# Reshaping a nanobody against a plasmid stabilization protein

Our starting design is a 119-residue nanobody with no dependable modelled position on its target, a plasmid stabilization system protein from *Acidicapsa dinghuensis*. All structures and binding changes here come from a computer model's assessment of predicted interfaces, not from experiments.

Target: MRIRWLRQALRTLDEEATYIAADDKTAARLVVGRILEAVERLSEQPGAGRPGRVPGTRELVVRNTRYILPYRVRGDTIEILRVFHASRRPPKRW

Starting nanobody: QVQLVESGGGLVQAGGSLRLSCTASGRSVDDYMMAWFRQAPGKEREFLATVLGINGRTYYMDSVKGRFTISRDKGKNTVYLQMDSLKPEDTAVYYCTAVDYYDSGYYYWGQGTQVTVSS

The predicted pose of the binder on its target:
Amino acid sequence: MRIRWLRQALRTLDEEATYIAADDKTAARLVVGRILEAVERLSEQPGAGRPGRVPGTRELVVRNTRYILPYRVRGDTIEILRVFHASRRPPKRW
Amino acid sequence: QVQLVESGGGLVQAGGSLRLSCTASGRSVDDYMMAWFRQAPGKEREFLATVLGINGRTYYMDSVKGRFTISRDKGKNTVYLQMDSLKPEDTAVYYCTAVDYYDSGYYYWGQGTQVTVSS
Repeated sequence: MRIRWLRQALRTLDEEATYIAADDKTAARLVVGRILEAVERLSEQPGAGRPGRVPGTRELVVRNTRYILPYRVRGDTIEILRVFHASRRPPKRW
Repeated sequence: QVQLVESGGGLVQAGGSLRLSCTASGRSVDDYMMAWFRQAPGKEREFLATVLGINGRTYYMDSVKGRFTISRDKGKNTVYLQMDSLKPEDTAVYYCTAVDYYDSGYYYWGQGTQVTVSS
């Protein structure tokens, strides 16, 4: 399936990576890599995530990180909605 | 829409260096999140390095940190992967990717370029 990154997903990827890098640049690099690998695997297994806390979405837990990828499937496309820290409360909408 | 063409792969001895190139057609490479992946025979694709278009910040997997460097040349509309201190386990097909986060957000792949590192 095709992957589409919404602008806010790319923005939150950069914001989270920048936040981690302020204390630990090695950790930031590892987290970004794991997120990008998870997105690639999701393109092959669009059902790998769980039903999302926001209606109409799914959430993929990025292994060995504290991050979740909220996403949705639209036709042949998987839309990545955010890079989201698992400890935060989700918004009512993405 | 972007098309990506990788080049610069080949056969190299362990300890050697190669520079991979990924030339983009269409918009500037600065308008994309550019990344390199590789796939060794019988293995899953592996993320290696990225440069974020928003701020130009670079990120690397630990397996290649200190040995590989991603960079951009806007004048040639090209992203490079400089690979130093190559090991036989770096043998793989290397892929360039782009995400256009200013417009479509679609994920684009190049065709790949083979890198073979002999012992």

Residues are numbered sequentially along each chain, not by an antibody scheme. Every substitution is in the nanobody, and each variant is built on and compared with the working design, the best so far.

## 1. What do Y59→F, V99→Y and S104→Y do?

This variant removes a hydroxyl in CDR2 and adds two rings to CDR3. With the starting placement uncertain, the old residues have no known partners.

Result: The combination is predicted to be harmful. The nanobody remains unsettled, leaving no contacts to explain why, and the starting design stays.

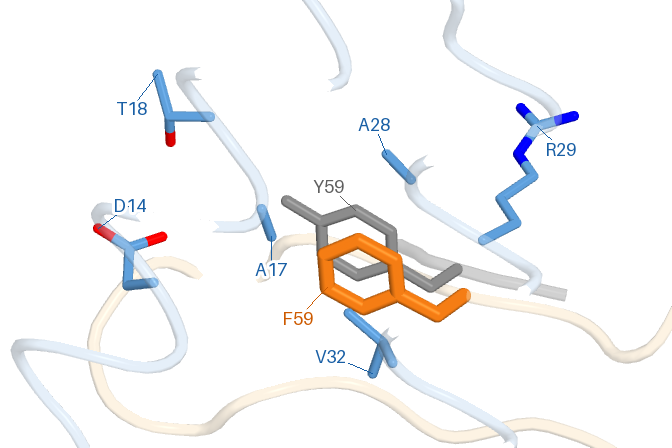
Y59→F with target residues A17, A28, R29 and V32; in close-ups, old side chains are gray, new ones orange and target residues blue. Dashes in these pictures mark polar contacts in a single prediction; the description keeps to bonds found in a majority of the models.

## 2. What happens with N55→M and G105→W?

A polar CDR2 residue turns hydrophobic, and a CDR3 glycine gains the largest side chain. Neither has established contacts.

Result: This pair is predicted to be harmful. No reliable placement emerges, so the cause is unclear.

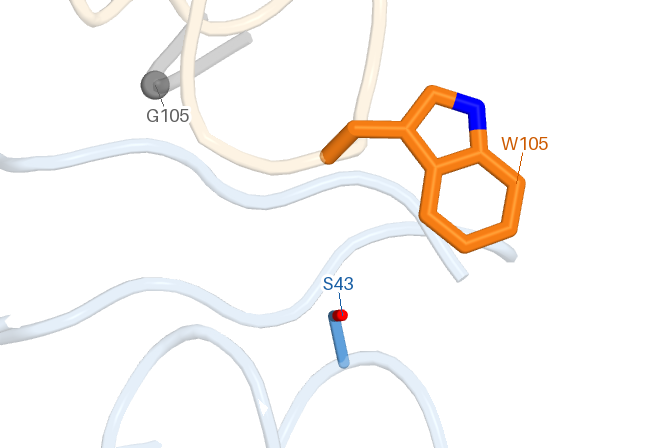
G105→W with target S43, the old binder laid onto the new pose.

## 3. How do Y101→W and S104→W fare?

Both substitutions put tryptophan in CDR3, at positions whose partners are still undefined.

Result: The prediction is harmful. The added aromatic surface brings no settled interface, and the starting design remains.

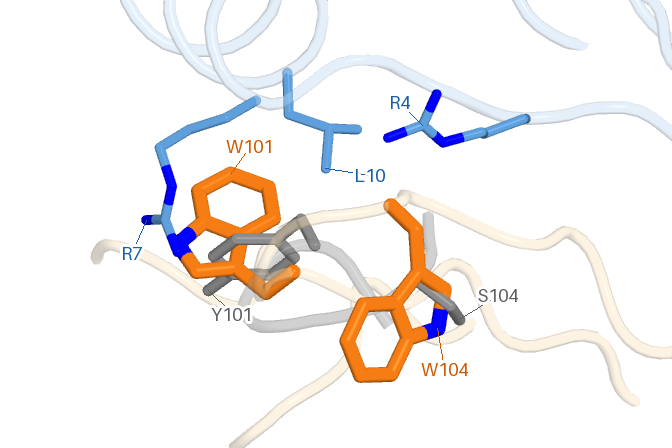
S104→W and Y101→W with target R4, R7 and L10.

## 4. What about Y101→K, D103→G and Y106→L?

Here CDR3 trades two rings for flexible side chains and an acid for glycine. None of the old residues has a dependable contact.

Result: Predicted to be helpful, this variant becomes the working design. The nanobody now has a defined position. L106 rests against R2 and R4 on the target's N-terminal strand, K101 grazes target R7 and L10, and G103 makes no lasting contact.

A slimmer, more flexible loop may reach that strand more easily, though the three substitutions share the credit.

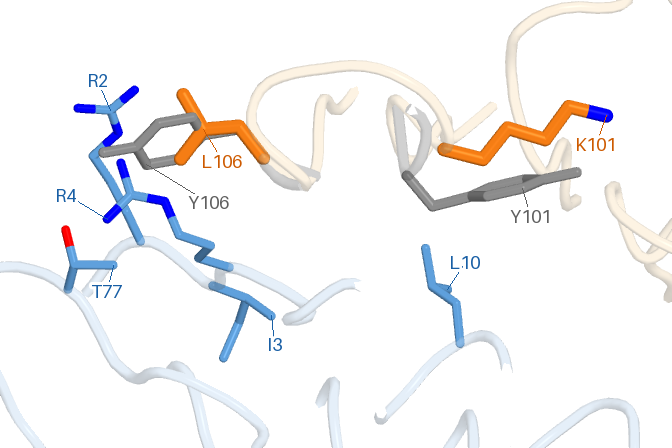
Y106→L and Y101→K with target R2, I3, R4 and L10.

## 5. What follows from Y59→V and S104→P?

Y59 lies across the target's helical residues A17, A28, R29 and V32. S104 makes a backbone hydrogen bond to target R4.

Result: The pair is predicted to be harmless, with no clear gain, so the working design stays. V59 reaches only R29 and V32, while P104 preserves the bond. Nanobody T50 loses target L36, but I54 and N55 gain backbone hydrogen bonds to target D14, and M61 meets target L30. These shifts may roughly cancel.

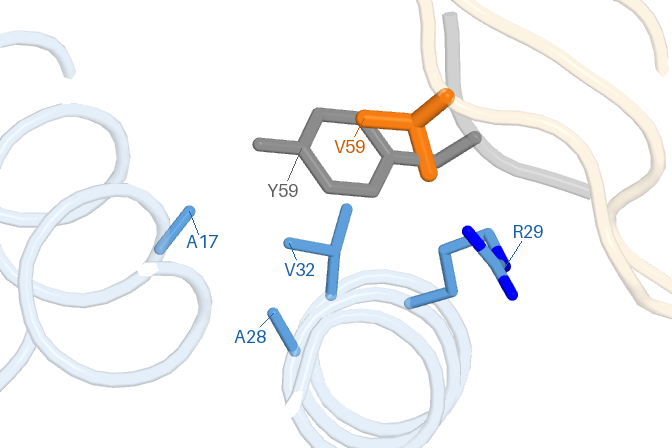
Y59→V with target A17, A28, R29 and V32.

## 6. What do V99→F and S104→T change?

V99 nestles against the target's hydrophobic W5 and L10, and S104 bonds to target R4. Both replacements are bigger.

Result: This variant is predicted to be very harmful. The model can no longer place the nanobody reliably. Phenylalanine may crowd W5 and L10, or threonine's branch may disturb the loop.

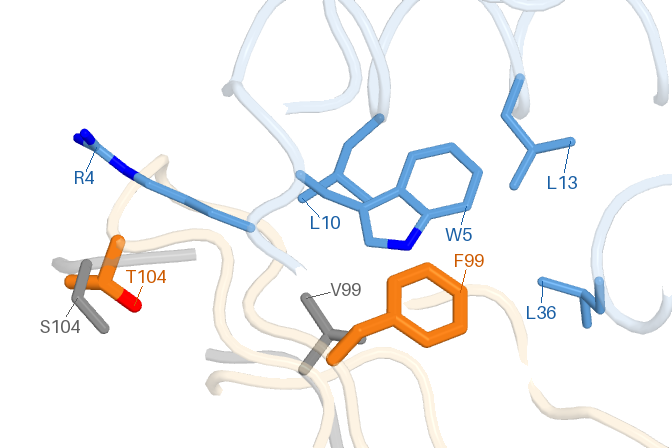
V99→F and S104→T with target R4, W5, L10, L13 and L36.

## 7. Where do Y102→F and S104→R lead?

Y102 only brushes target R7, while S104 holds its backbone bond to target R4.

Result: The substitutions are predicted to be strongly harmful, and the defined placement disappears. An arginine beside the target's own R4 could bring repulsion as well as bulk, but its effect is not isolated.

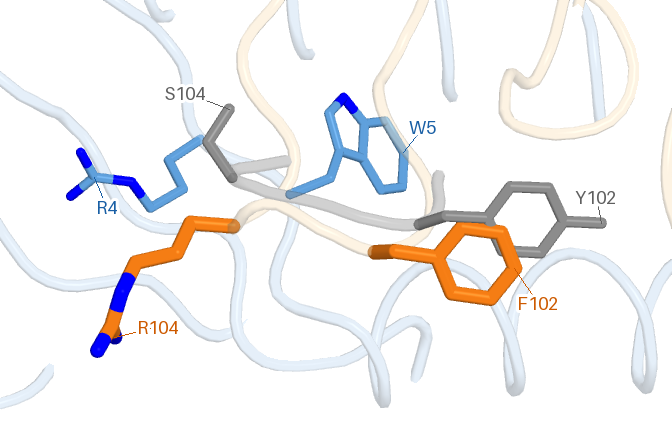
S104→R and Y102→F with target R4 and W5.

## 8. How do Y59→V and G105→I combine?

Y59 covers target A17, A28, R29 and V32. G105 bonds backbone to backbone with target W5, as neighboring strands do in a sheet.

Result: A very harmful change is predicted, with no stable placement. Since Y59→V was tolerated alongside S104→P, suspicion falls on G105→I. This close backbone approach may need glycine's small size or flexibility.

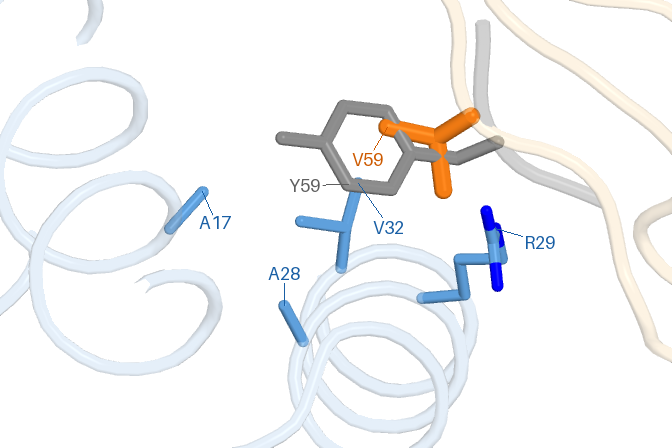
Y59→V with target A17, A28, R29 and V32.

## 9. What comes of R57→H and G105→F?

R57, in CDR2, makes glancing contact with target T18. G105 pairs with the backbone of target W5.

Result: Together they are predicted to be severely harmful. The placement again becomes uncertain. R57 had little contact to lose, making the glycine replacement the likelier cause, in line with variants 2 and 8.

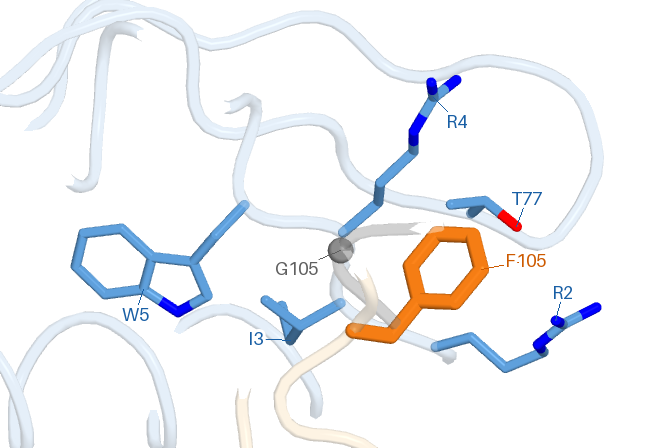
G105→F with target R2, I3, R4 and W5.

## 10. How do Y102→T and Y107→R play out?

Both tyrosines are in CDR3. Y102 skims target R7, while Y107 leans on target I3 and pairs with its backbone.

Result: This variant is predicted to be very helpful and becomes the working design. R107 keeps both I3 interactions and adds a salt bridge to target E40. T102 makes a backbone hydrogen bond to R7, and framework R45 gains one to target R41.

Arginine plausibly suits position 107 because its long stem covers I3 while its charged tip reaches the acid. Threonine may contribute too.

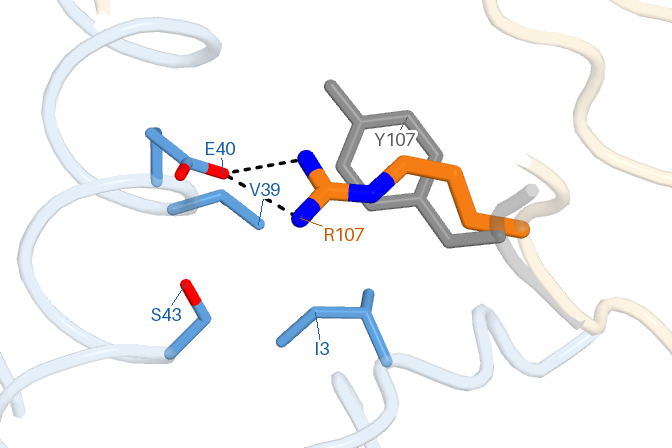
Y107→R with target I3, V39, E40 and S43.

## 11. What is the effect of L52→F and I54→P?

In CDR2, L52 sits against target L13 and D14, and I54 lightly touches D14.

Result: The pair is predicted to be harmful and is dropped. F52 keeps the same partners, but P54 has no steady contact. Nanobody R57 gains a salt bridge to D14, while K65 leaves target R29. Proline may restrict the loop, though these mixed changes give no clear explanation.

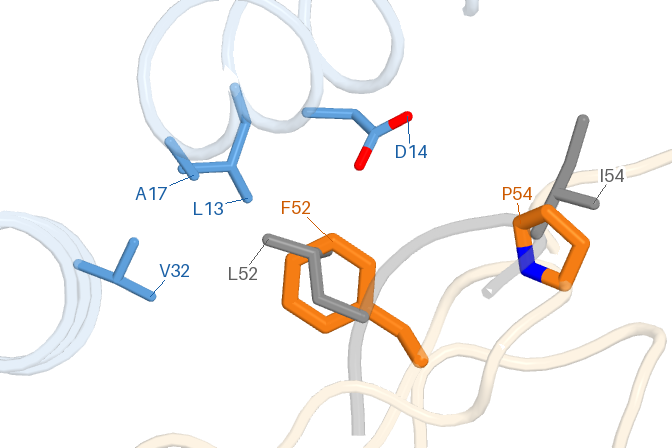
L52→F and I54→P with target L13, D14, A17 and V32.

## 12. What happens with T50→K, V99→L and K101→D?

T50, in CDR2, touches target L36. V99 meets target W5 and L10, and K101 sits at the fringe of target R7 and L10.

Result: The trio is predicted to be highly harmful, and the nanobody loses its defined position. Burying lysine against L36 could be costly, but the new shape at 99 or reversed charge at 101 might also matter.

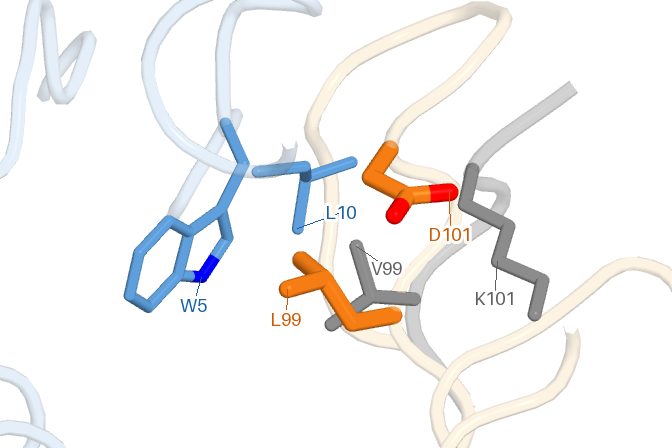
K101→D and V99→L with target W5 and L10, the variant laid onto the earlier design's pose.

## 13. How do Y59→H, V99→T and S104→G fare?

All three side chains shrink or become more polar. Y59 spans target A17, A28, R29 and V32, V99 contacts W5 and L10, and S104 bonds to R4.

Result: The prediction is strongly harmful, although the nanobody stays placed. H59 retains only V32, while T99 and G104 keep their partners. Nanobody M33 and K65 lose target L13 and R29 respectively, and M61 gains target E37. Thinner packing and a hydroxyl against the hydrophobic patch may both cost.

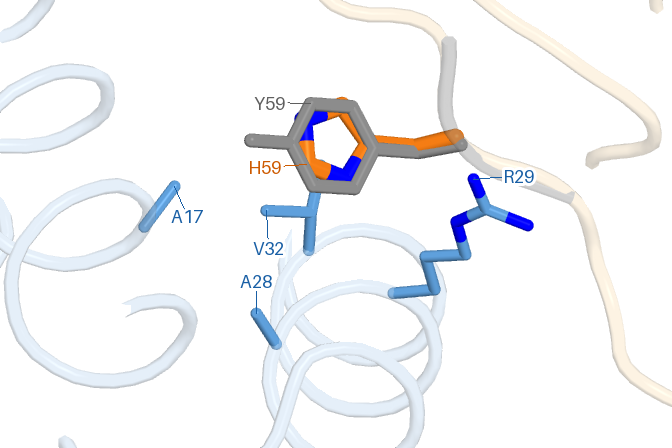
Y59→H with target A17, A28, R29 and V32.

## 14. What do K101→Y and T102→Y do?

These restore the original tyrosines. K101 grazes target R7 and L10, and T102 has a backbone hydrogen bond to R7.

Result: Reverting is predicted to be very harmful. Y101 presses on L10, Y102 on R7, and R57 on target T18, but T102's bond is gone. So are framework E44's salt bridge to target R41 and M33's contact with target L13. The rings may nudge the nanobody away from better interactions.

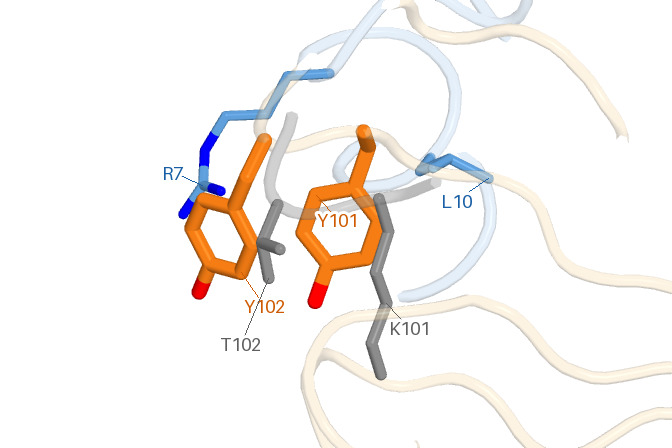
K101→Y and T102→Y with target R7 and L10.

## 15. What about Y59→L and V99→L?

Both positions stay hydrophobic. Y59 lies over target A17, A28, R29 and V32, and V99 against W5 and L10.

Result: This pair is predicted to be severely harmful, leaving no trustworthy placement. V99→L also appeared in variant 12, suggesting that leucine's shape fits poorly there, although it is never tested alone.

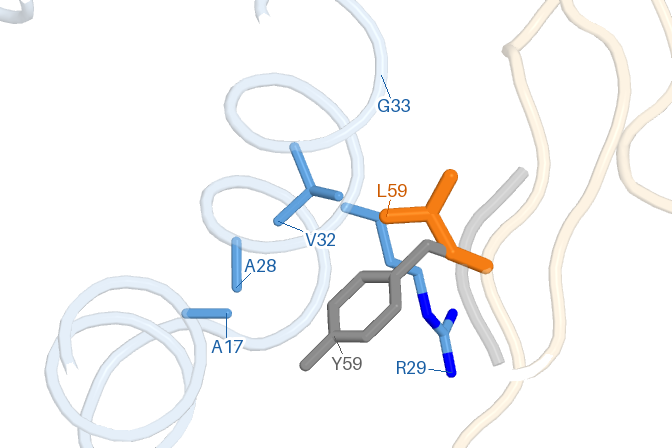
Y59→L with target A17, A28, R29 and V32.

## 16. How do G53→A and V99→I play out?

Each substitution adds one carbon. G53, in CDR2, brushes target D14, while V99 contacts target W5 and L10.

Result: The variant is predicted to be helpful and becomes the working design. A53 now meets L10, and I99 keeps W5 and L10. Nanobody I54 gains contact with target R11 and a backbone bond to D14. M33 shifts from target L10 and L13 to L36, and E44 loses some packing against target R41.

The pair probably fills space around L10. Unlike leucine, isoleucine keeps valine's branch next to the backbone, which may explain its fit.

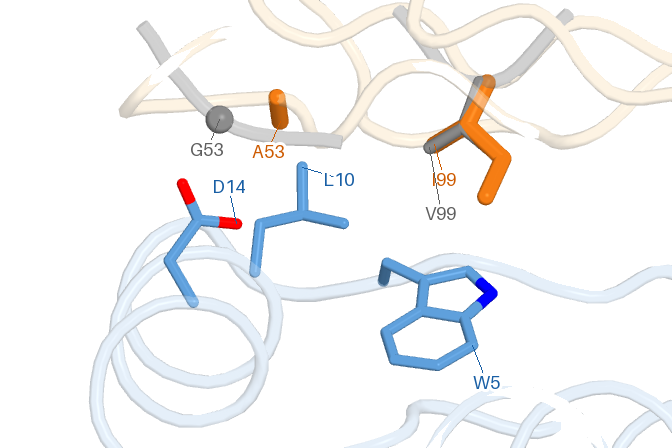
V99→I and G53→A with target W5, L10 and D14.

## What this target wants

The best design is variant 16, carrying G53→A, V99→I, Y101→K, Y102→T, D103→G, Y106→L and Y107→R. It has a confidently modelled interface and is predicted to bind far better than the start.

Final nanobody: QVQLVESGGGLVQAGGSLRLSCTASGRSVDDYMMAWFRQAPGKEREFLATVLAINGRTYYMDSVKGRFTISRDKGKNTVYLQMDSLKPEDTAVYYCTAIDKTGSGLRYWGQGTQVTVSS

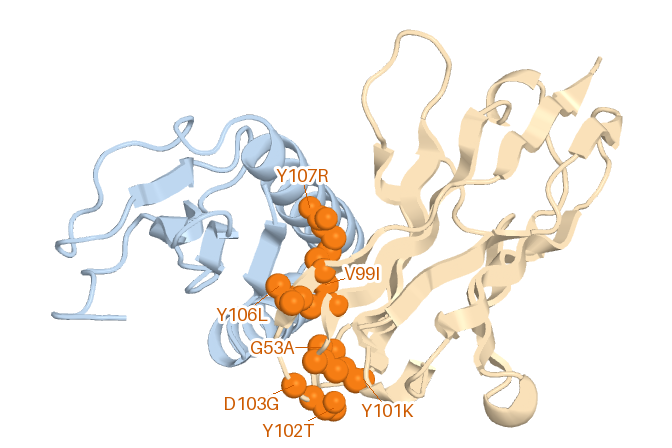
The final complex, with the target pale blue, the nanobody pale orange and side chains that differ from the start as orange spheres.

The predictions favor a CDR3 that runs along the target's R2–W5 strand: a compact residue at 104, glycine at 105, leucine at 106, and arginine at 107 reaching target E40. Around target W5 and L10, they favor modest hydrophobic side chains, with alanine at 53 and a branched isoleucine at 99.

On the helices, the nanobody's L52, I54 and N55 gather around target D14, and Y59 covers the patch around V32. Its M33, F37, F47 and T50 surround target L36. The framework adds polar links, from E44 to target R41, D62 to R29 and W109 to E40.

Most substitutions came in groups, so the cautions are inferences. The predictions argue against replacing G105, bulk at 104, tyrosines at both 101 and 102, leucine, threonine or rings at 99, and a charge at 50.